# Side-chain chemistry at an antibody interface with a putative pterin-4-alpha-carbinolamine dehydratase

A polar, largely acidic surface is difficult to bind, because every charged group removed from water needs a new partner. The site on this putative pterin-4-alpha-carbinolamine dehydratase posed that problem, with carboxylates spread over helices and loops around a lysine, adjacent histidines and the N-terminus. The binder was an antibody Fv. All structures and binding effects described here came from computation rather than experiment.

Target sequence: MAQLLGDAEIEAQASKLSGWTRQGFKLETTRKFKDFVEAIAFVNKLVEPAESAGHHPDIEVSYNKVKITLTTHDAGGLTQKDFDLATEISQIN

Starting design: VH: QVQLVQSGAEVKKPGSSVKVSCKASGYNFKYSVISWVRQAPGQGLEYLGYIYVLSGYTNYNEKFKGRVTITADKSTSTAYMELSSLRSEDTAVYYCARIYDEDESPEGIDVWGQGTMVTVSS VL: DVVMTQSPLSLPVTLGQPASISCRSSQSLLFSNGYNYLNWFQQRPGQSPRRLIYKASNRASGVPDRFSGSGSGTDFTLKISRVEAEDVGVYYCMQDFQSIATFGQGTKLEIK

Backbone model:
């Protein structure tokens, strides 16, 4: 079972992760694009890392904004899976 | 086919270190979790720890008190386990094993390497 | 640490007869998602372990249907409905409820 990270570990890893905010048991980020076309193009780039990691974010698209939320449902909070995928997503334009 | 292939048998003196390799194939190693388990001759299985390959995040069995180090090299699809300050009771077969950690299907250890015999003799 | 206790430790069985192996954990392995984090492995003589059962009752790919797992919480059972010669080996239960897994002592299955 993926292990829940403690608050100290969450703070340590979150401090290295620009543009993401901890919201209780979740990590969230919002990206803004020029238009809907660019927003959808970005969403399509999320498919491969999510499928390869076997870990899938919640994705909300509002016109040119993409909100990404990560949590480990099986553990009821944040695990290393969430931070690993957040790091990968941060490398995607 | 998912496969884990380990380095060959080793004979070591007490107080030295051993580093066992585990080369993965047939899947995307970057996103994997690799664990290490040992088995002393005629004995049961004992868990050493694991690594999240992507980040290098590790967790170790407290029993080994800083003697074990698990690493991974994404470019060669290889995980390593190093055990230092070897004692005669560290004589065992050392296995790497993949943890299958997908959302909604956390199956645990699903594939084992062939094992590496490490003999610690005085 | 979660202590895993198997019984029996030695299990001589006549070919074609059923076999049953018990595994008890020192604490519940049932998580709020409804899964029991209990696994069964088979180790044939001279081989590495192979997965039989994961999450208490799910048979791994390629495992014959004569193997079944059951139980919940702290009490788990591996059953072999009809023992075959190839089933000789040592059977281990393992908990992966905690980040550091622990194994039972093993049950050596032999043909008598």
């Amino acid at each position: 079972m993926a292990q829940l990270l403690g608050d100290a570990e969450i703070e340590a890893q979150a401090s290295k992760l620009s543009g993401w905010t901890r919201q209780g048991f979740k990590l969230e980020t919002t990206r803004k694009f020029k238009d809907f076309v660019e927003a959808i193009a970005f969403v399509n780039k999320l498919v491969e890392p999510a499928e390869s990691a076997g870990h899938h974010p919640d994705i909300e698209v509002s016109y040119n904004k993409v909100k990404i939320t990560l949590t480990t449902h099986d553990a009821g909070g944040l695990t290393q899976k969430d931070f690993d995928l957040a790091t990968e997503i941060s490398q995607i334009n | 086919q998912v496969q884990l292939v380990q380095s060959g048998a080793e004979v070591k003196k007490p107080g030295s270190s051993v580093k066992v390799s585990c080369k993965a194939s047939g899947y995307n190693f970057k996103y994997s979790v690799i664990s290490w388990v040992r088995q002393a001759p005629g004995q049961g299985l004992e868990y050493l720890g694991y690594i999240y390959v992507l980040s290098g995040y590790t967790n170790y069995n407290e029993k080994f008190k800083g003697r074990v180090t698990i690493t991974a090299d994404k470019s060669t699809s290889t995980a390593y386990m190093e055990l230092s300050s070897l004692r005669s009771e560290d004589t065992a077969v050392y296995y790497c094993a993949r943890i299958y950690d997908e959302d909604e299907s956390p199956e645990g250890i699903d594939v084992w390497g062939q094992g590496t015999m490490v003999t610690v003799s005085s | 640490d979660v202590v895993m206790t198997q019984s029996p430790l030695s299990l001589p069985v006549t070919l074609g007869q059923p076999a049953s192996i018990s595994c008890r954990s020192s604490q519940s392995l049932l998580f709020s998602n409804g899964y029991n984090y209990l696994n069964w492995f088979q180790q044939r003589p001279g081989q590495s372990p192979r997965r039989l059962i994961y999450k208490a009752s799910n048979r791994a790919s390629g495992v014959p249907d004569r193997f079944s797992g059951s139980g919940s919480g702290t009490d788990f059972t591996l059953k072999i409905s009809r023992v075959e010669a190839e089933d000789v080996g040592v059977y281990y239960c393992m908990q992966d409820f905690q980040s550091i897994a622990t194994f039972g002592q093993g049950t050596k299955l032999e043909i008598k």

The prefixes H: and L: mark the antibody's heavy and light chains, each numbered sequentially, and residues without a prefix belong to the target. Each trial added mutations to the baseline, the best design up to that point, and was compared with it.

## CDR-H3 and the first loop of each chain

In trial 1, H:D101S/L:F31Y came out far behind the starting design in the prediction. H:Asp101 had held Lys81 through a salt bridge, packing and a backbone hydrogen bond, while L:Phe31 had rested against Met1, Asp74 and Ala75. The variant could not be placed reliably on the target. Removing the charge opposite Lys81 was a plausible cause, although the two mutations were not separated.

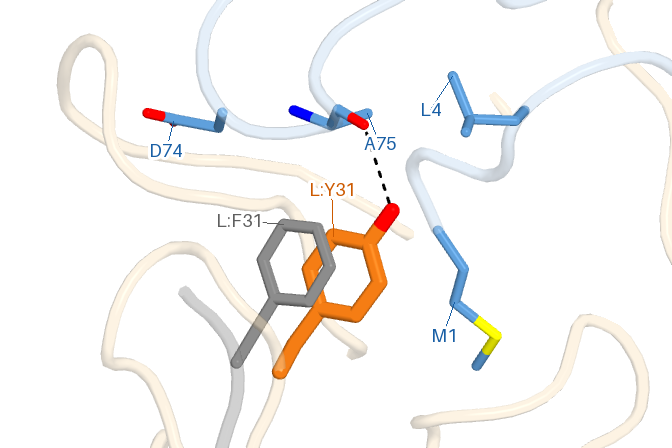
L:F31Y near Met1, Asp74 and Ala75, with the old side chain in gray, the new one in orange and target residues in blue. Dashes in these pictures mark polar contacts in a single prediction; the text counts only contacts that most of the models share.

Trial 2, H:Y31F/H:E104R/L:F31Y, was predicted to boost binding and became the baseline. H:Tyr31 had lain against Pro49, Ser52 and Ala53 and hydrogen-bonded to Glu88, whereas H:Phe31 packed against Ser52, Ala53 and Glu88. L:Tyr31 gained a hydrogen bond to the Ala75 backbone. H:Arg104, like the glutamate before it, only grazed Asp74, but its charge may have suited the acidic surroundings. Elsewhere, H:Asn28 bonded to Ser52 and H:Lys30 settled against Glu88. No single mutation could be credited, but the presence of L:F31Y here pointed to H:D101S as the liability in trial 1.

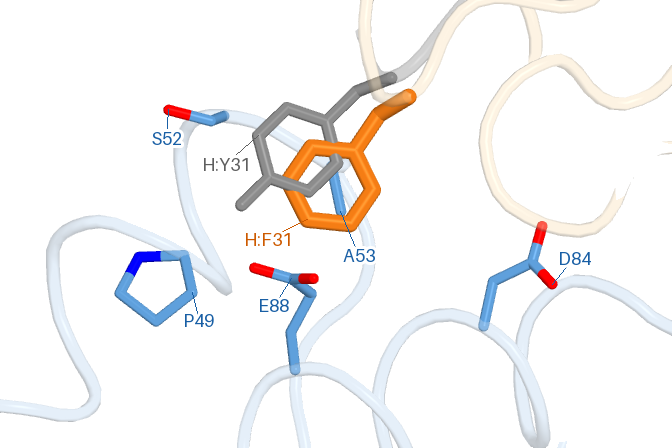
H:Y31F beside Pro49, Ser52, Ala53 and Glu88.

## The N-terminal segment and the Lys81 region

With H:Y57P/L:S99P in trial 3, predicted affinity was much lower. H:Tyr57 had covered Leu5, Glu9 and Gln80, and L:Ser99 had touched Gln3. No dependable model of the complex emerged. Proline restricts the backbone and lacks an amide hydrogen, so distortion of either loop may have compounded the loss of the aromatic ring.

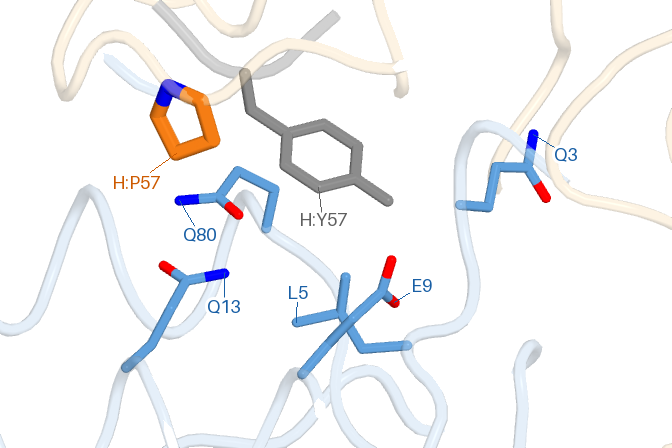
H:Y57P with Leu5, Glu9 and Gln80.

Trial 4, H:D101K/H:D103E, scored far below the baseline. Both aspartates had formed salt bridges with Lys81, and H:Asp103 had also hydrogen-bonded to His55 and the backbones of Gly54 and His56. The variant's binding mode was uncertain, but a lysine facing Lys81 would be expected to repel it, and the longer glutamate may have overshot its partners.

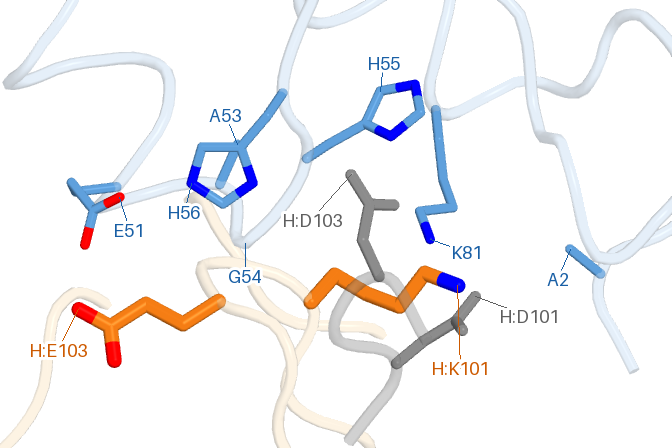
H:D101K/H:D103E laid onto the baseline pose, near Gly54, His55, His56 and Lys81.

The H:E102D/L:Q98G variant of trial 5 was predicted to bind much more tightly, and both mutations were carried forward. H:Asp102 lay against Gly54 as the glutamate had. L:Gln98 had made no consistent contact, whereas the L:Gly98 backbone hydrogen-bonded to Gln3. H:Arg104 also acquired a salt bridge with Glu51. A shorter acid and a flexible glycine may have let both loops seat more closely, though their separate shares were unknown.

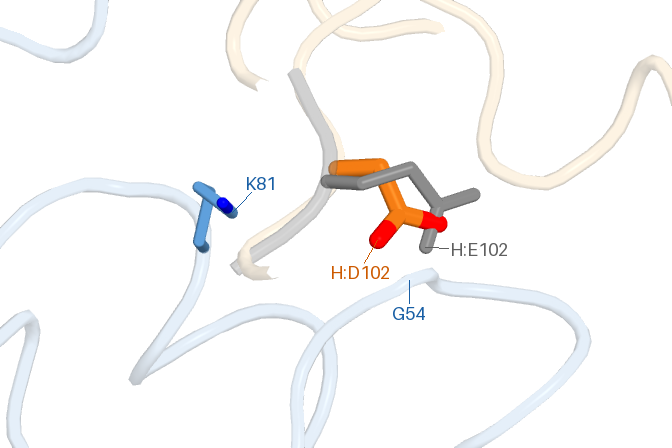
H:E102D next to Gly54 and Lys81.

## CDR-H1, CDR-H2 and the helix from Gln80 to Glu88

In trial 6, H:L54D/H:R104Q/L:S99T was predicted to diminish binding sharply. H:Leu54 had rested on Asp84 and Glu88, H:Arg104 had paired with Glu51, and L:Ser99 had met Gln3. The new contacts could not be assigned with confidence. Electrostatics offered a likely explanation, since the mutations put a carboxylate beside two others and removed the charge opposite Glu51.

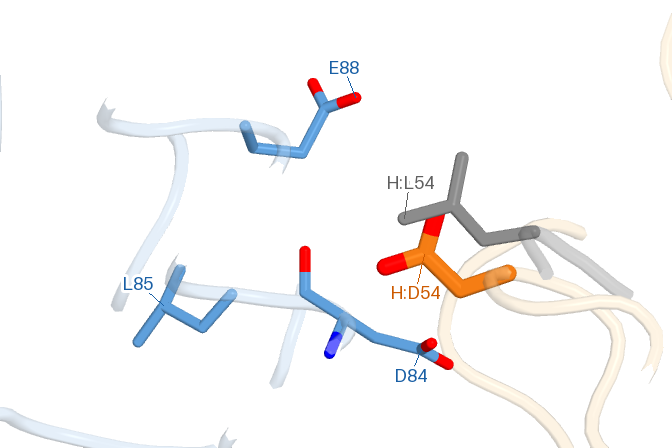
H:L54D superimposed on the baseline pose, beside Asp84 and Glu88.

Trial 7, H:Y50F/H:Y57Q, came out behind in the prediction. The faint contact of H:Tyr50 with Gln3 disappeared, and H:Gln57 retained Gln80 but no longer reached Leu5 or Glu9. H:Ser55 also lost its hydrogen bond to Asp84. New contacts elsewhere with Pro49, Ser52 and His56 did not compensate, perhaps because glutamine could not span the surface that the tyrosine ring had covered.

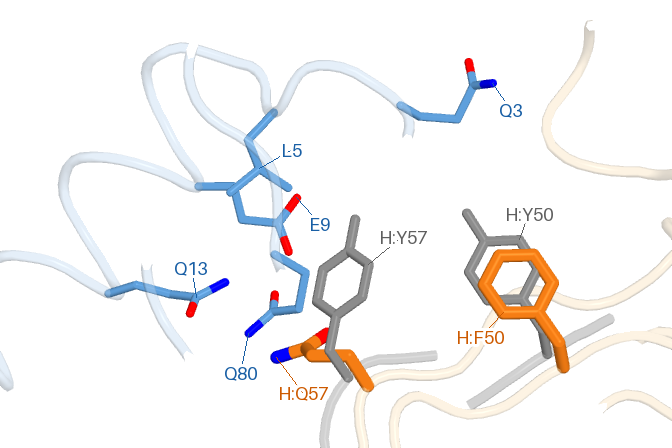
H:Y50F/H:Y57Q with Gln3, Leu5, Glu9 and Gln80.

Trial 8 combined H:F31M/H:L54Y/L:N33D, and predicted affinity was lower. H:Met31 kept Ser52 and Ala53, but neither it nor H:Lys30 packed against Glu88. H:Tyr54 preserved the leucine's contacts, reached Thr87 and hydrogen-bonded to the side chain and backbone of Glu88. Where L:Asn33 had brushed Asp74, however, L:Asp33 brought like charges together. That repulsion and the lost packing may have outweighed the new bonds.

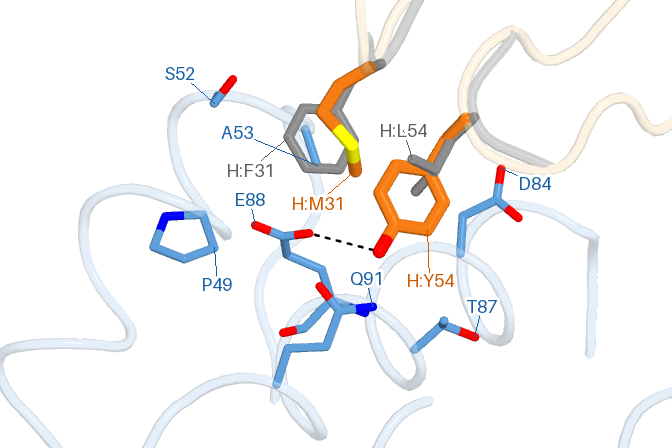
H:F31M/H:L54Y among Ser52, Ala53, Asp84, Thr87 and Glu88.

H:F31S/H:S55T, in trial 9, scored far below the baseline. H:Ser31 offered a hydrogen bond to Ser52 in place of the ring's packing against Ser52, Ala53 and Glu88. H:Thr55 kept the serine's bonds to Gln80 and Asp84 and pressed against Asp84 and Thr87, while H:Lys30 and H:Leu54 both stopped packing against Glu88. Either the missing ring or the added methyl group could have shifted the loops on this helix.

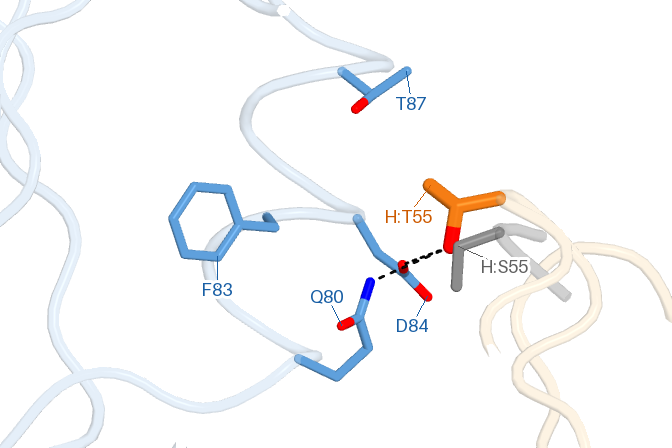
H:S55T beside Gln80, Asp84 and Thr87.

The variant of trial 10, H:F31R/H:Y52F, was predicted to bind much more weakly. H:Arg31 held Ser52 and Ala53 but lost Glu88, forming no salt bridge despite its complementary charge. H:Phe52 stayed on Gln80 and added Met1. Farther away, the links from H:Arg104 to Glu51 and from L:Gly98 to Gln3 vanished as other residues met Met1, which suggested an unfavorable shift across the interface.

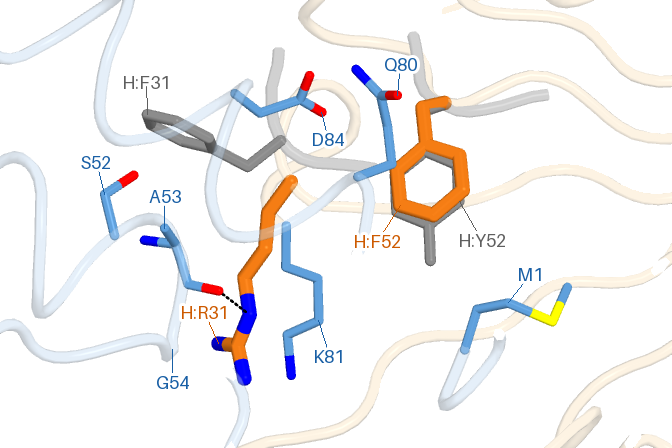
H:F31R/H:Y52F with Met1, Ser52, Ala53 and Gln80.

In trial 11, H:Y57P/L:Y31L/L:S99I came out far behind in the prediction. H:Pro57 kept Gln80 but gave up Leu5 and Glu9. L:Leu31 lost the tyrosine's packing and hydrogen bond at Ala75 and merely skimmed Ala2 and Asp74, while L:Ile99 still touched Gln3. Removal of the two aromatic rings therefore seemed the likelier source of the loss.

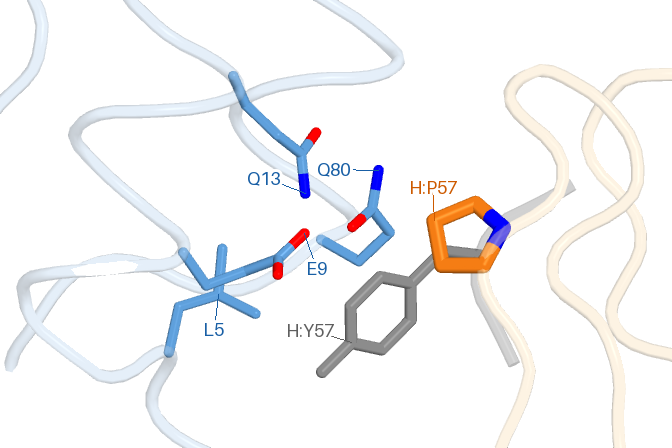
H:Y57P near Leu5, Glu9, Gln13 and Gln80.

For H:Y52S/H:L54D in trial 12, predicted affinity was far lower. H:Tyr52 had leaned on Gln80, and H:Leu54 on Asp84 and Glu88. As in trial 6, a design carrying H:Asp54 had no well-defined position on the target. This fitted repulsion from the acidic helix, although shortening H:Tyr52 may also have contributed.

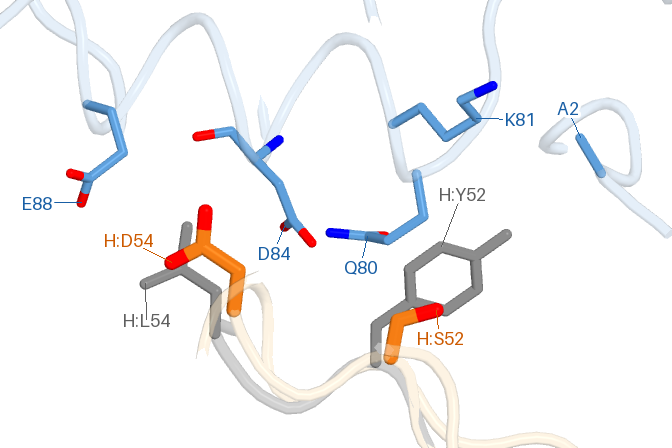
H:Y52S/H:L54D laid onto the baseline pose, facing Gln80, Asp84 and Glu88.

## CDR-H3 at Lys81 and the histidine loop

Trial 13, H:S55Y/H:D103Y, was predicted to diminish binding greatly. H:Ser55 had bonded to Gln80 and Asp84, and H:Asp103 had joined Lys81 to the loop from Gly54 to His56. No reliable complex was obtained. Both sites had used short polar side chains at close range, and probably left little room for a phenol ring.

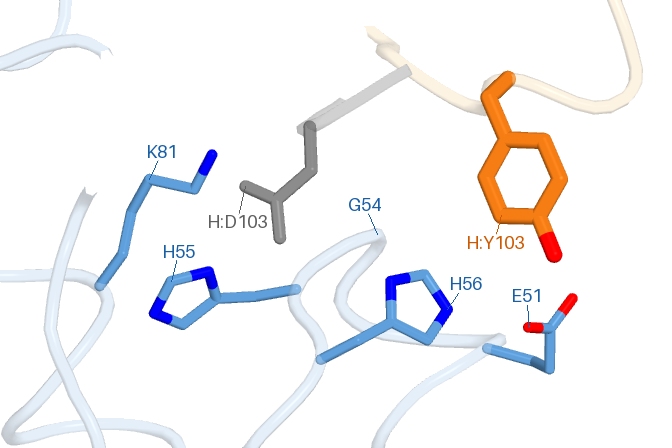
H:D103Y overlaid on the baseline pose, with Gly54, His55, His56 and Lys81.

In trial 14, H:Y50D/H:D101A scored far below the baseline. H:Ala101 still touched Lys81 but lacked the salt bridge and backbone hydrogen bond, and H:Asp50 lost the tyrosine's marginal contact with Gln3. The broken ion pair echoed trial 1, though replacing a large aromatic residue with an acid could also have disturbed the antibody's own packing.

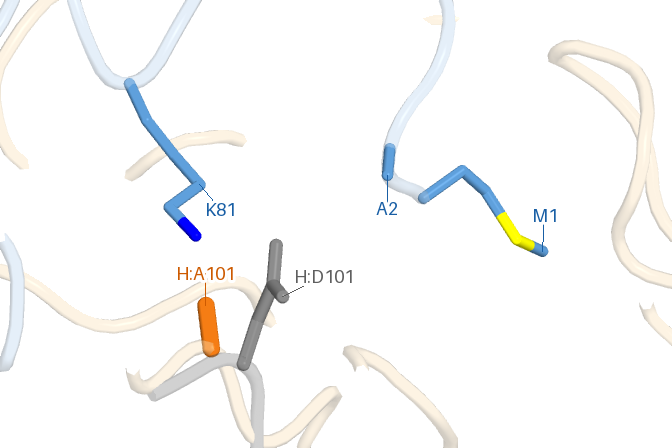
H:D101A near Met1, Ala2 and Lys81.

H:D103N/H:R104K, the variant of trial 15, was predicted to bind far more weakly. The original residues had formed salt bridges with Lys81 and Glu51, respectively, and their replacements could not be positioned with confidence. Asparagine preserves the size of aspartate without its charge, so the result suggested a need for the carboxylate itself. An effect of exchanging arginine for lysine could not be excluded.

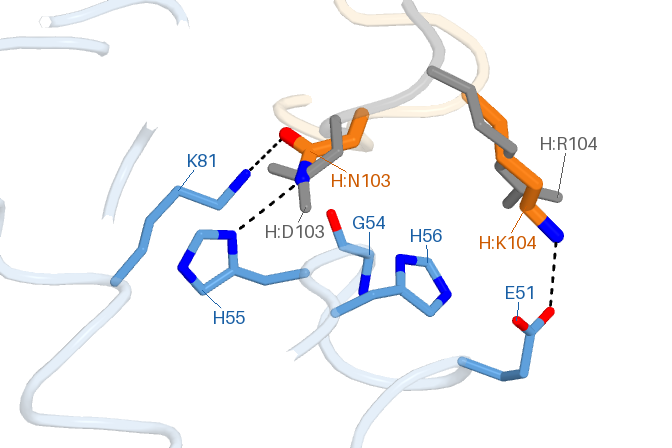
H:D103N/H:R104K with Glu51, His55, His56 and Lys81.

Trial 16, H:Y52E/H:D101Y/L:Y31L, came out far behind in the prediction. The replaced residues had engaged Gln80, Lys81 and Ala75, respectively. Without a trustworthy model of the variant, contacts could not apportion the loss, but it matched the earlier results for designs lacking H:Asp101.

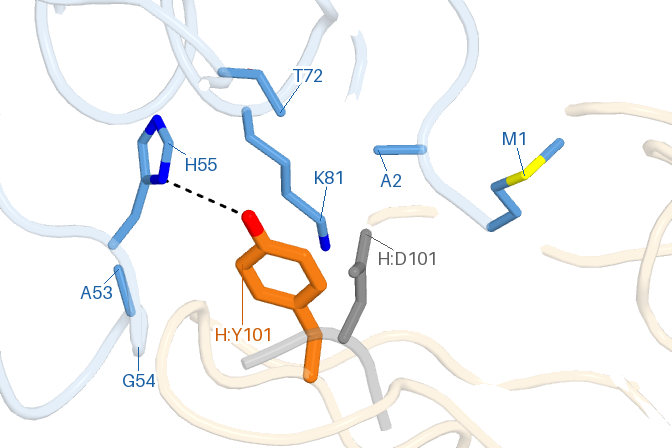
H:D101Y among Met1, Gly54, His55 and Lys81.

## Contacts around Thr87, Ala75 and Glu51

With H:L54F/L:Y31F in trial 17, predicted affinity was higher, and the variant became the baseline. H:Phe54 kept Asp84 and Glu88 and extended to Thr87. The restored L:Phe31 gave up the hydrogen bond to Ala75 but packed against both Ala75 and Met1. H:Phe31 also reached Asp84 and H:Asp103 gained a bond to His56, while H:Lys30 lost its packing on Glu88. Broader coverage of the helix may have helped. H:Tyr54 had also reached Thr87 in trial 8, where its hydroxyl or the accompanying mutations could have offset any benefit.

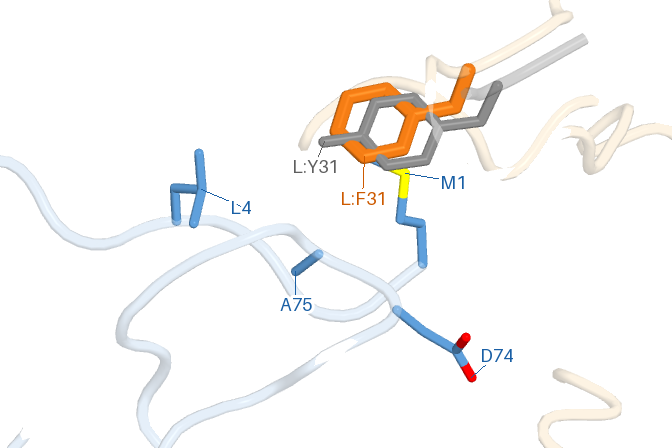
L:Y31F beside Met1, Asp74 and Ala75.

In trial 18, H:D102Q/H:R104H/L:G98L scored far below the new baseline. Packing against Gly54, the salt bridge with Glu51 and the backbone bond to Gln3 all gave way to glancing contacts, and H:Asp101 no longer packed against Lys81. The mutations thus removed the interactions gained in trial 5, probably loosening both CDR-H3 and CDR-L3.

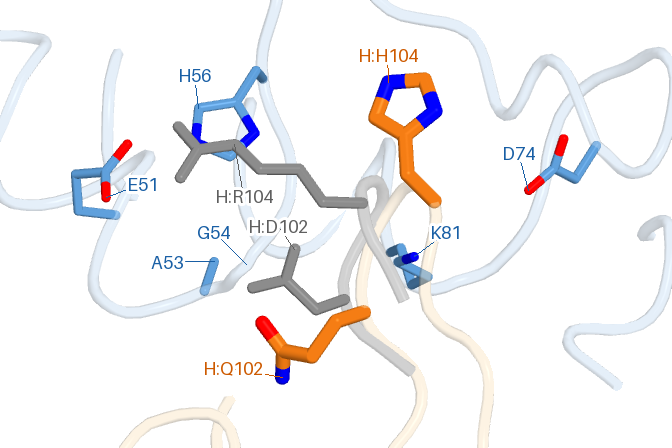
H:D102Q/H:R104H near Glu51, Gly54, Asp74 and Lys81.

## The interface as a whole

The best design was that of trial 17, which was predicted to bind much more tightly than the starting design and had a confidently modelled interface. Its net mutations were H:Y31F/H:L54F/H:E102D/H:E104R/L:Q98G.

Final design: VH: QVQLVQSGAEVKKPGSSVKVSCKASGYNFKFSVISWVRQAPGQGLEYLGYIYVFSGYTNYNEKFKGRVTITADKSTSTAYMELSSLRSEDTAVYYCARIYDDDRSPEGIDVWGQGTMVTVSS VL: DVVMTQSPLSLPVTLGQPASISCRSSQSLLFSNGYNYLNWFQQRPGQSPRRLIYKASNRASGVPDRFSGSGSGTDFTLKISRVEAEDVGVYYCMQDFGSIATFGQGTKLEIK

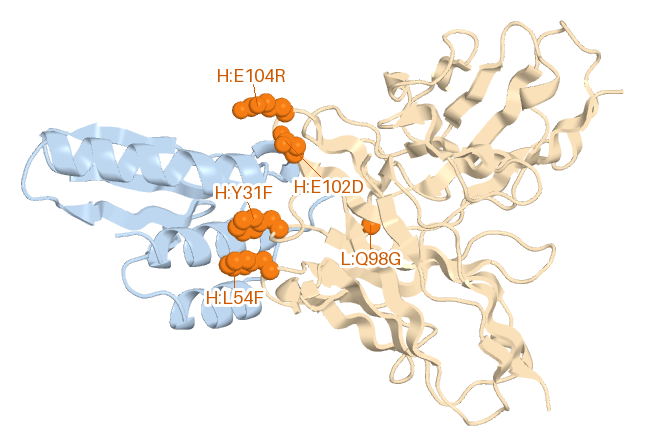
The final complex, with the target in pale blue, the binder in pale orange and side chains that differ from the start as orange spheres.

The predictions favored a polar center built on two short acids, with H:Asp101 and H:Asp103 pairing with Lys81 and the latter also bonding to the histidine loop. Every variant that replaced either scored far lower. Beside them, the preferred designs set H:Asp102 against Gly54 and H:Arg104 opposite Glu51.

Around this center, the predictions favored uncharged aromatic rings: H:Phe31 and H:Phe54 over Asp84 and Glu88, H:Tyr52 and H:Tyr57 at Gln80, and L:Phe31 or L:Tyr31 at Ala75. H:Lys30 supplied a countercharge for Glu88. Small residues suited the close approaches, with H:Ser55 at Gln80 and Asp84, and L:Gly98 within a stretch of CDR-L3 backbone that bonded to Met1 and Gln3.

The changes to avoid were acids facing Asp74, Asp84 or Glu88, prolines in the contact loops, bulk at the small positions and removal of the contacting rings. Because every trial combined mutations, these preferences remained inferences from the series as a whole.